# A minibinder against a HicB-like antitoxin

The starting design was a 93-residue minibinder that sat against its target, a HicB-like antitoxin, through its third and fourth helices. All structures here were modelled, and all binding outcomes were predicted from them rather than measured.

Target sequence: MKTYSINVARDGKWWMVEIPEIDGLTQARRISEIEDMARSFIAVDTNTPISEVAVKIAKVKVGDLGDVAPRARKIVAERTAAEAAAAAALEDLTALARALTEAQVPVRDSAALLDVSPQRVSQLSNA

Starting binder: SAEEEAEVKAIQQEFLDLYFRDPGKVVEIIRGLIDGGEFPPHNTAGLKSEHDFLKDLAEETAGKPVSPESKRMIRSFPRFVAKARVRHAAANQ

Structure prediction before any mutation:
């Protein structure tokens, strides 16, 4: 399996796809199609089974915005980390709410310790 | 070889000249390759994409100059077709 670096640029209604290693150039209509189009081009050009071809987008140029790929990657990474942190916090909250209930701590006291409503403690303990 | 590269470049230039002279003819040629059914499905996808690209480009430019990137794309098509035919023929042997 070999991974090719590809450069993408918006041109009119199309995404132009450059594959520098083989001096290749192809195109895609939608960004979701870019990797498949590039893999198909490379497979033909290098006489390689398409299952053995991978690609990695190095740049995505959009007019005056320039290469937006690093900015997009950073935004997605930040959002993914925040979502994972929120999920982990919910798991920890749920586990302690259940443990406090099993220890026969009154719901109102558990709610005060966890800084949530008594109703929320009941929901987490019964889930 | 140098001889093969020179021949490929000559074919690429002829294709580019034909596209600017008669883009509808080039689109028809590619349609014929697609309809001929000579290629595996993933090669056919590439031909369909090129067909749609060249058709859109002809409609959008309507005789105006095209970008250097678009010229490179037009020239790359004969190379792709030649290689796709060789790969397909070898796979069926």
């Amino acid at each position: 399996m070999k991974t090719y670096s590809i450069n993408v640029a918006r041109d009119g209604k199309w995404w132009m796809v450059e594959i520098p290693e083989i001096d290749g150039l192809t195109q895609a209509r939608r960004i979701s199609e870019i990797e498949d189009m590039a893999r198909s081009f490379i497979a033909v050009d290098t006489n390689t089974p398409i299952s053995e071809v991978a690609v990695k987008i190095a740049k995505v140029k959009v007019g005056d915005l320039g290469d937006v790929a690093p900015r997009a990657r950073k935004i997605v990474a930040e959002r993914t980390a925040a979502e994972a942190a929120a999920a982990a916090a919910l798991e920890d909250l749920t586990a302690l709410a259940r443990a406090l209930t099993e220890a026969q701590v009154p719901v109102r006291d558990s709610a005060a310790l966890l800084d949530v409503s008594p109703q929320r403690v009941s929901q987490l303990s019964n889930a | 070889s140098a001889e093969e590269e020179a021949e490929v470049k000559a074919i690429q230039q002829e294709f580019l000249d034909l596209y600017f002279r008669d883009p509808g003819k080039v689109v028809e040629i590619i349609r014929g390759l697609i309809d001929g059914g000579e290629f595996p499905p993933h090669n056919t996808a590439g031909l369909k994409s090129e067909h749609d690209f060249l058709k859109d480009l002809a409609e959008e430019t309507a005789g105006k100059p095209v970008s250097p990137e678009s010229k490179r794309m037009i020239r790359s098509f004969p190379r792709f077709v030649a290689k796709a035919r060789v790969r397909h023929a070898a796979a069926n042997q």

On binder helix 3, S49 hydrogen-bonded to target Q27, while D52, F53 and D56 gathered around target W14, and H42 reached target S40 and I50. On helix 4, R72 and M73 lay across the target's strands. Further along, binder R79, F80 and K83 faced the target helix carrying F41, V44 and D45, and binder R87 met target N47.

Each design was compared with the baseline, the best design up to that point.

## The face against the target helix

Checked in silico, F80V looked like a wash. Binder F80 had packed against target F41 and V44. Valine is also hydrophobic but has a shorter reach. The variant could not be placed reliably, so its contacts offered no explanation for the tie, and the baseline stayed.

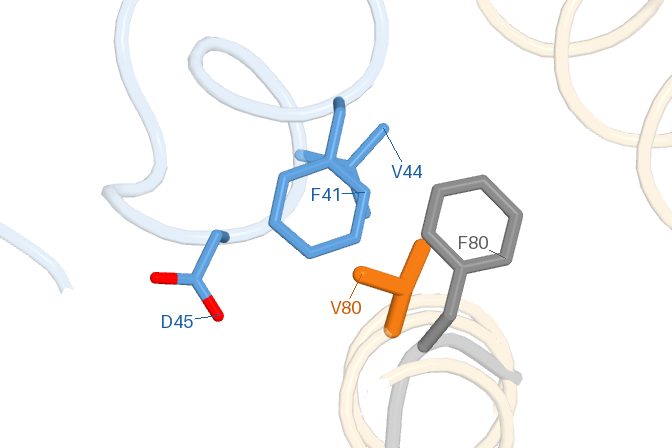
Binder change F80V beside target F41, V44 and D45, with the old side chain gray, the new one orange and target residues blue. Throughout, dashed lines are the polar contacts of just the one model drawn; a bond that most other predictions lack is treated as absent in the text.

The design H42F+E50D+F80W gave roughly equal predicted affinity and was not kept. Binder F42 retained histidine's contacts and added packing against target S40 and V44. Binder D50 hydrogen-bonded to target Q27, and W80 covered the same residues as F80, but binder R79 lost its hydrogen bond to the backbone of target I22. Gains and losses may have cancelled.

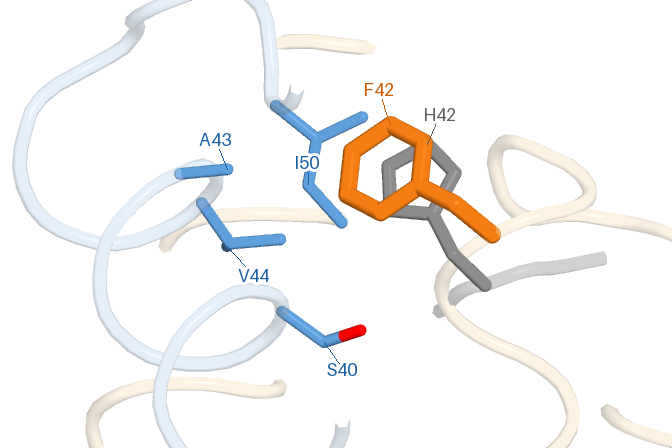
Binder change H42F with target S40, A43, V44 and I50.

## Helix 2 and the interface rim

The expected effect of G32D was that binding became neither stronger nor weaker. This position on binder helix 2 made no lasting target contact as either glycine or aspartate, which probably explained the indifference. G32 stayed.

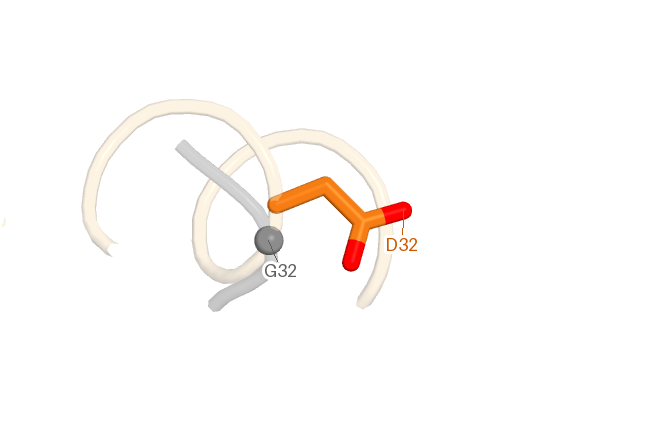
Binder change G32D, with no target residue near enough to draw.

In silico, E50A looked like an upgrade, and it became the baseline. Glutamate and alanine alike only grazed target Q27 from helix 3. Elsewhere, binder S76 gained packing against target L25, while binder R72 lost its salt bridge to target D23. The binder may have settled differently, but the contacts at position 50 did not explain the gain.

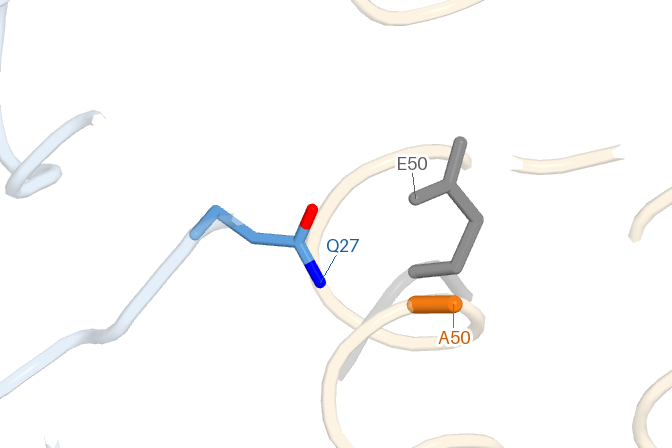
Binder change E50A beside target Q27.

## Helix 3 against the target strands

S49F brought a large loss of predicted affinity. Binder S49 had hydrogen-bonded to both the backbone and the side chain of target Q27. Phenylalanine removes the hydroxyl and adds considerable bulk, and either could explain why the variant had no dependable pose.

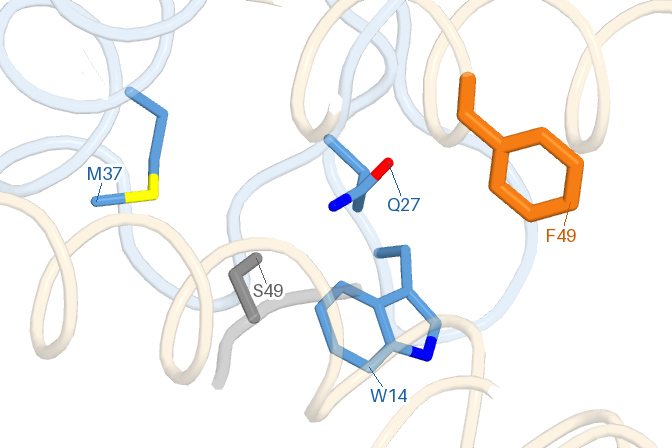
Binder change S49F laid onto the earlier design's pose, with target W14, Q27 and M37.

F53V was expected to make binding much weaker. The ring of binder F53 had rested against target W14, M16 and Q27. The variant's placement was uncertain, but a short, branched valine probably could not span that patch.

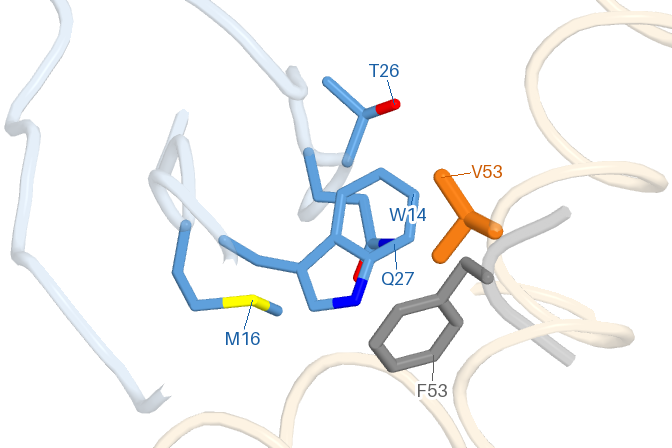
Binder change F53V with target W14, M16, T26 and Q27.

## The charged side of helix 4

On computation, K83V looked like a downgrade. Binder K83 had packed against target V44 and D45, forming a salt bridge with D45 and a hydrogen bond to its backbone. No trustworthy pose emerged with valine, whose side chain can make neither polar interaction.

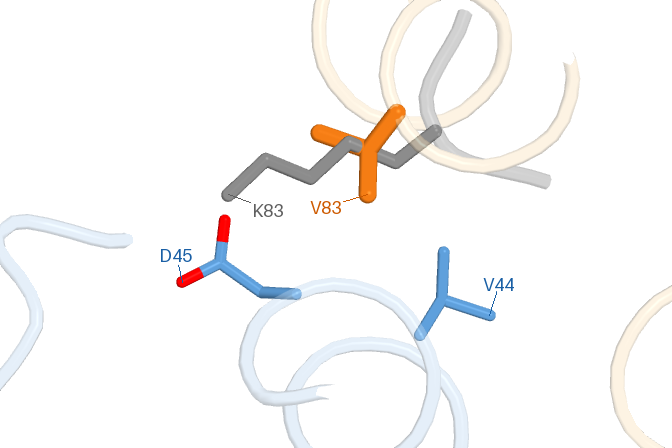
Binder change K83V with target V44 and D45.

R72P+R79E+K83H gave a steep loss of predicted affinity. In the baseline, binder R72 had paired with target E18, and binder R79 and K83 with target D45. Proline tends to disrupt helices, glutamate reverses the charge, and histidine is shorter than lysine and mostly neutral. Any of these could have contributed, and the model settled on no clear arrangement.

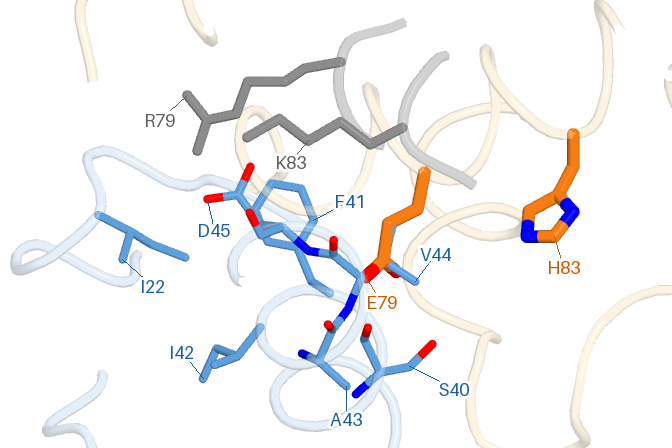
Binder changes R79E and K83H laid onto the earlier design's pose, with target I22, S40, F41, I42, A43, V44 and D45.

## Around target Q27 and V44

The predicted effect of S49Y+F53T+R87H was far weaker binding. Binder S49 and F53 had met the target strands, while binder R87 had bonded to the backbone of target V44 and leaned on target N47. The variant could not be positioned with confidence. Other replacements at 49 and 53 had been costly alone, but the share of each change here remained unknown.

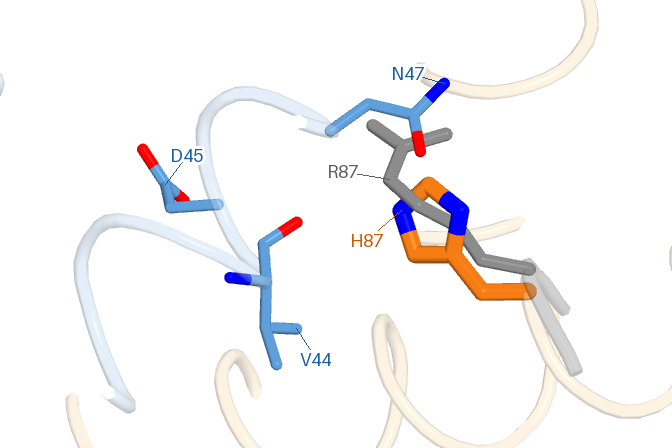
Binder change R87H laid onto the earlier design's pose, with target V44, D45 and N47.

Checked in silico, S49A looked like a major downgrade. Alanine lacks the hydroxyl that serine offered target Q27, and the variant had no reliable pose. Because alanine adds no bulk, crowding alone could not account for the losses at binder position 49. The polar group itself appeared to matter.

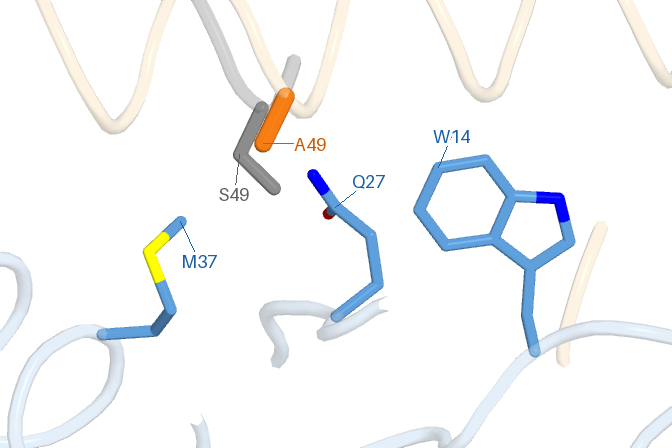
Binder change S49A with target W14, Q27 and M37.

F53T+M73Y+K83H led to a large drop in predicted affinity. Binder M73 had lain across target M16, L25, T26 and Q27, where a rigid tyrosine ring might fit less readily than flexible methionine. However, the design also removed the binder's F53 ring and K83 charge, and with its pose unresolved, no single cause could be assigned.

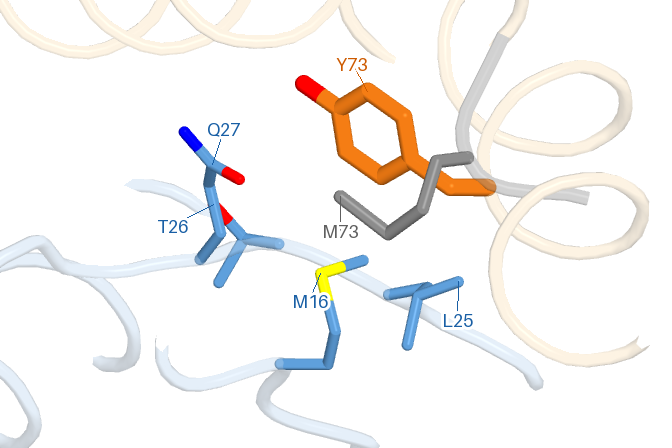
Binder change M73Y with target M16, L25, T26 and Q27.

A84E was predicted to weaken binding greatly. Binder A84 had only brushed target V44, and the variant found no convincing placement. A longer, charged side chain may have been hard to accommodate beside hydrophobic V44 and acidic target D45. A light contact need not mean spare room.

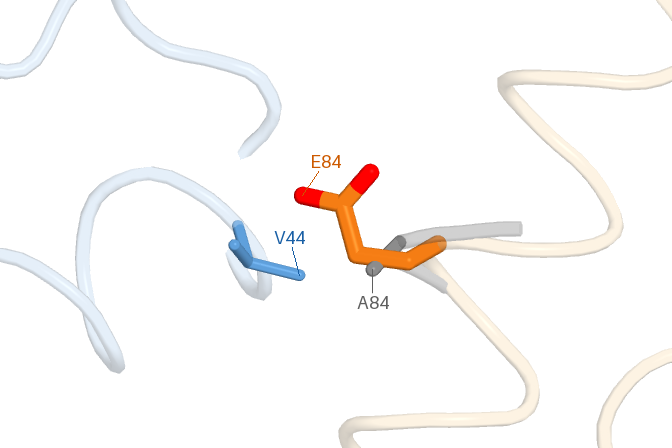
Binder change A84E beside target V44.

In silico, S49N+M73Q+R87Q came out about even, so the E50A design remained the baseline. Binder N49 packed against target W14 and M37 instead of bonding to Q27. Binder Q73 kept only target M16 and L25, and binder Q87 bonded to the backbone of target A43. Binder N43 gained a hydrogen bond to target S40, while binder R79 lost its bond to target I22. The new contacts may have offset the lost ones, making serine replaceable in this combination.

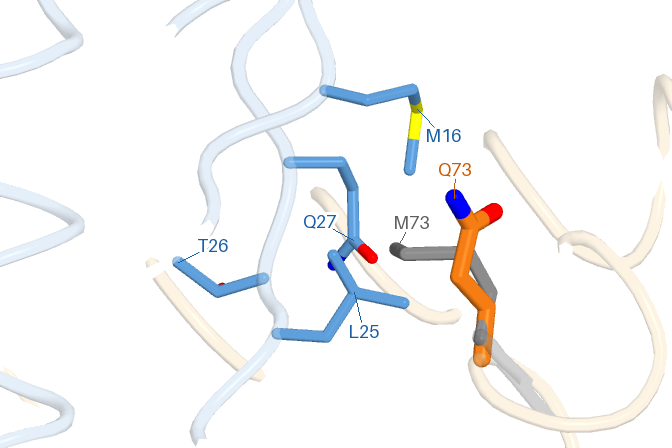
Binder change M73Q with target M16, L25, T26 and Q27.

## Helix 4 against the target strands

R72L produced a loss of predicted affinity. Binder R72 had combined a salt bridge to target E18 with packing against target L25. Leucine could offer the packing but not the charge, a plausible reason for the decline, although its own contacts could not be established.

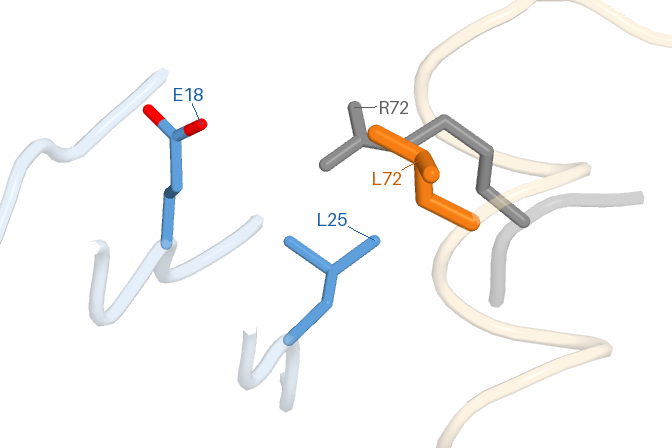
Binder change R72L with target E18 and L25.

The predicted effect of A50E+S70R+S76N was much stronger binding, and all three changes entered the baseline. Binder S70 had lacked a steady partner, whereas R70 formed a salt bridge with target D11. Binder N76, like serine before it, packed against target L25 and bonded to its backbone. The restored binder E50 only skimmed target T26 and Q27.

Elsewhere, binder R87 gained a hydrogen bond to the backbone of target D45, binder M73 lost its packing with target Q27, and binder E69 came close to the like-charged target D11. The new salt bridge was a plausible contributor, but no design isolated it. The gain also did not show that undoing E50A was helpful in itself.

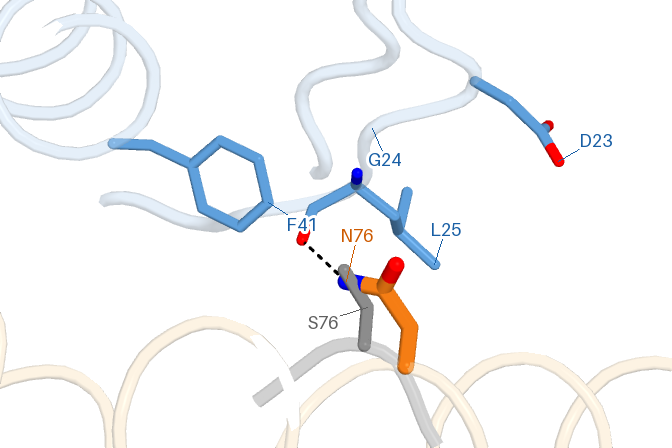
Binder change S76N with target D23, G24, L25 and F41.

## Helix 3 against the target helix

Checked in silico, N43V looked like an upgrade and was kept. Binder N43 had made only glancing contact with target S40 and V44, whereas valine packed against V44. A nonpolar side chain probably suited that hydrophobic neighbour better than an amide did.

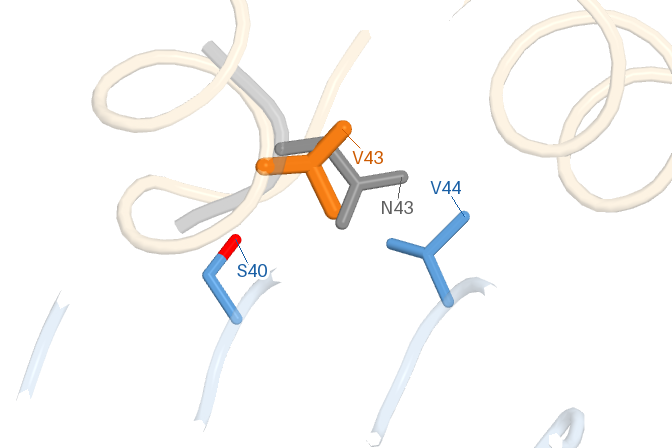
Binder change N43V with target S40 and V44.

## The whole interface

The best design was N43V+S70R+S76N relative to the start, with position 50 back at glutamate. It was predicted to bind far better than the starting design, and its interface was modelled with confidence.

Final binder: SAEEEAEVKAIQQEFLDLYFRDPGKVVEIIRGLIDGGEFPPHVTAGLKSEHDFLKDLAEETAGKPVSPERKRMIRNFPRFVAKARVRHAAANQ

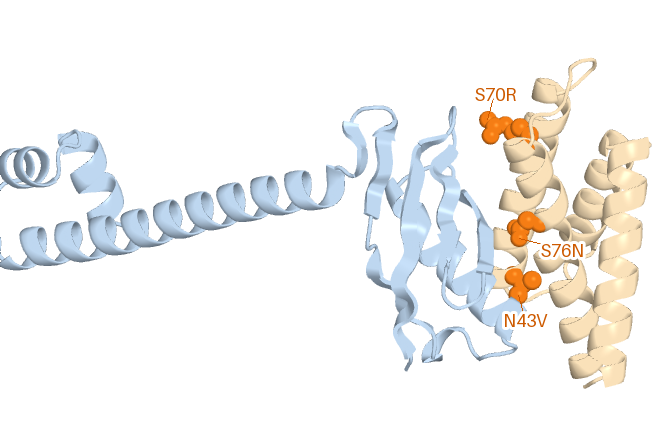
The final complex, with the target pale blue, the binder pale orange and side chains that differ from the start as orange spheres.

Against the target's strands, the predictions favored an aromatic ring at binder 53 over target W14 and M16, and serine at binder 49 bonding to target Q27. They also favored arginine at binder 72 facing target E18 and, as changes made together, arginine at 70 near target D11 and asparagine at 76 against target L25.

Along the target helix, they favored a small hydrophobic residue at binder 43 against target V44, and lysine at binder 83 facing target D45, with binder R79 retained alongside. Binder position 80 appeared to tolerate hydrophobic side chains of different sizes.

The predictions argued against alanine or an aromatic ring at binder 49, short branched residues at 53, removing the positive charge at 72 or 83, and glutamate in place of the small alanine at 84.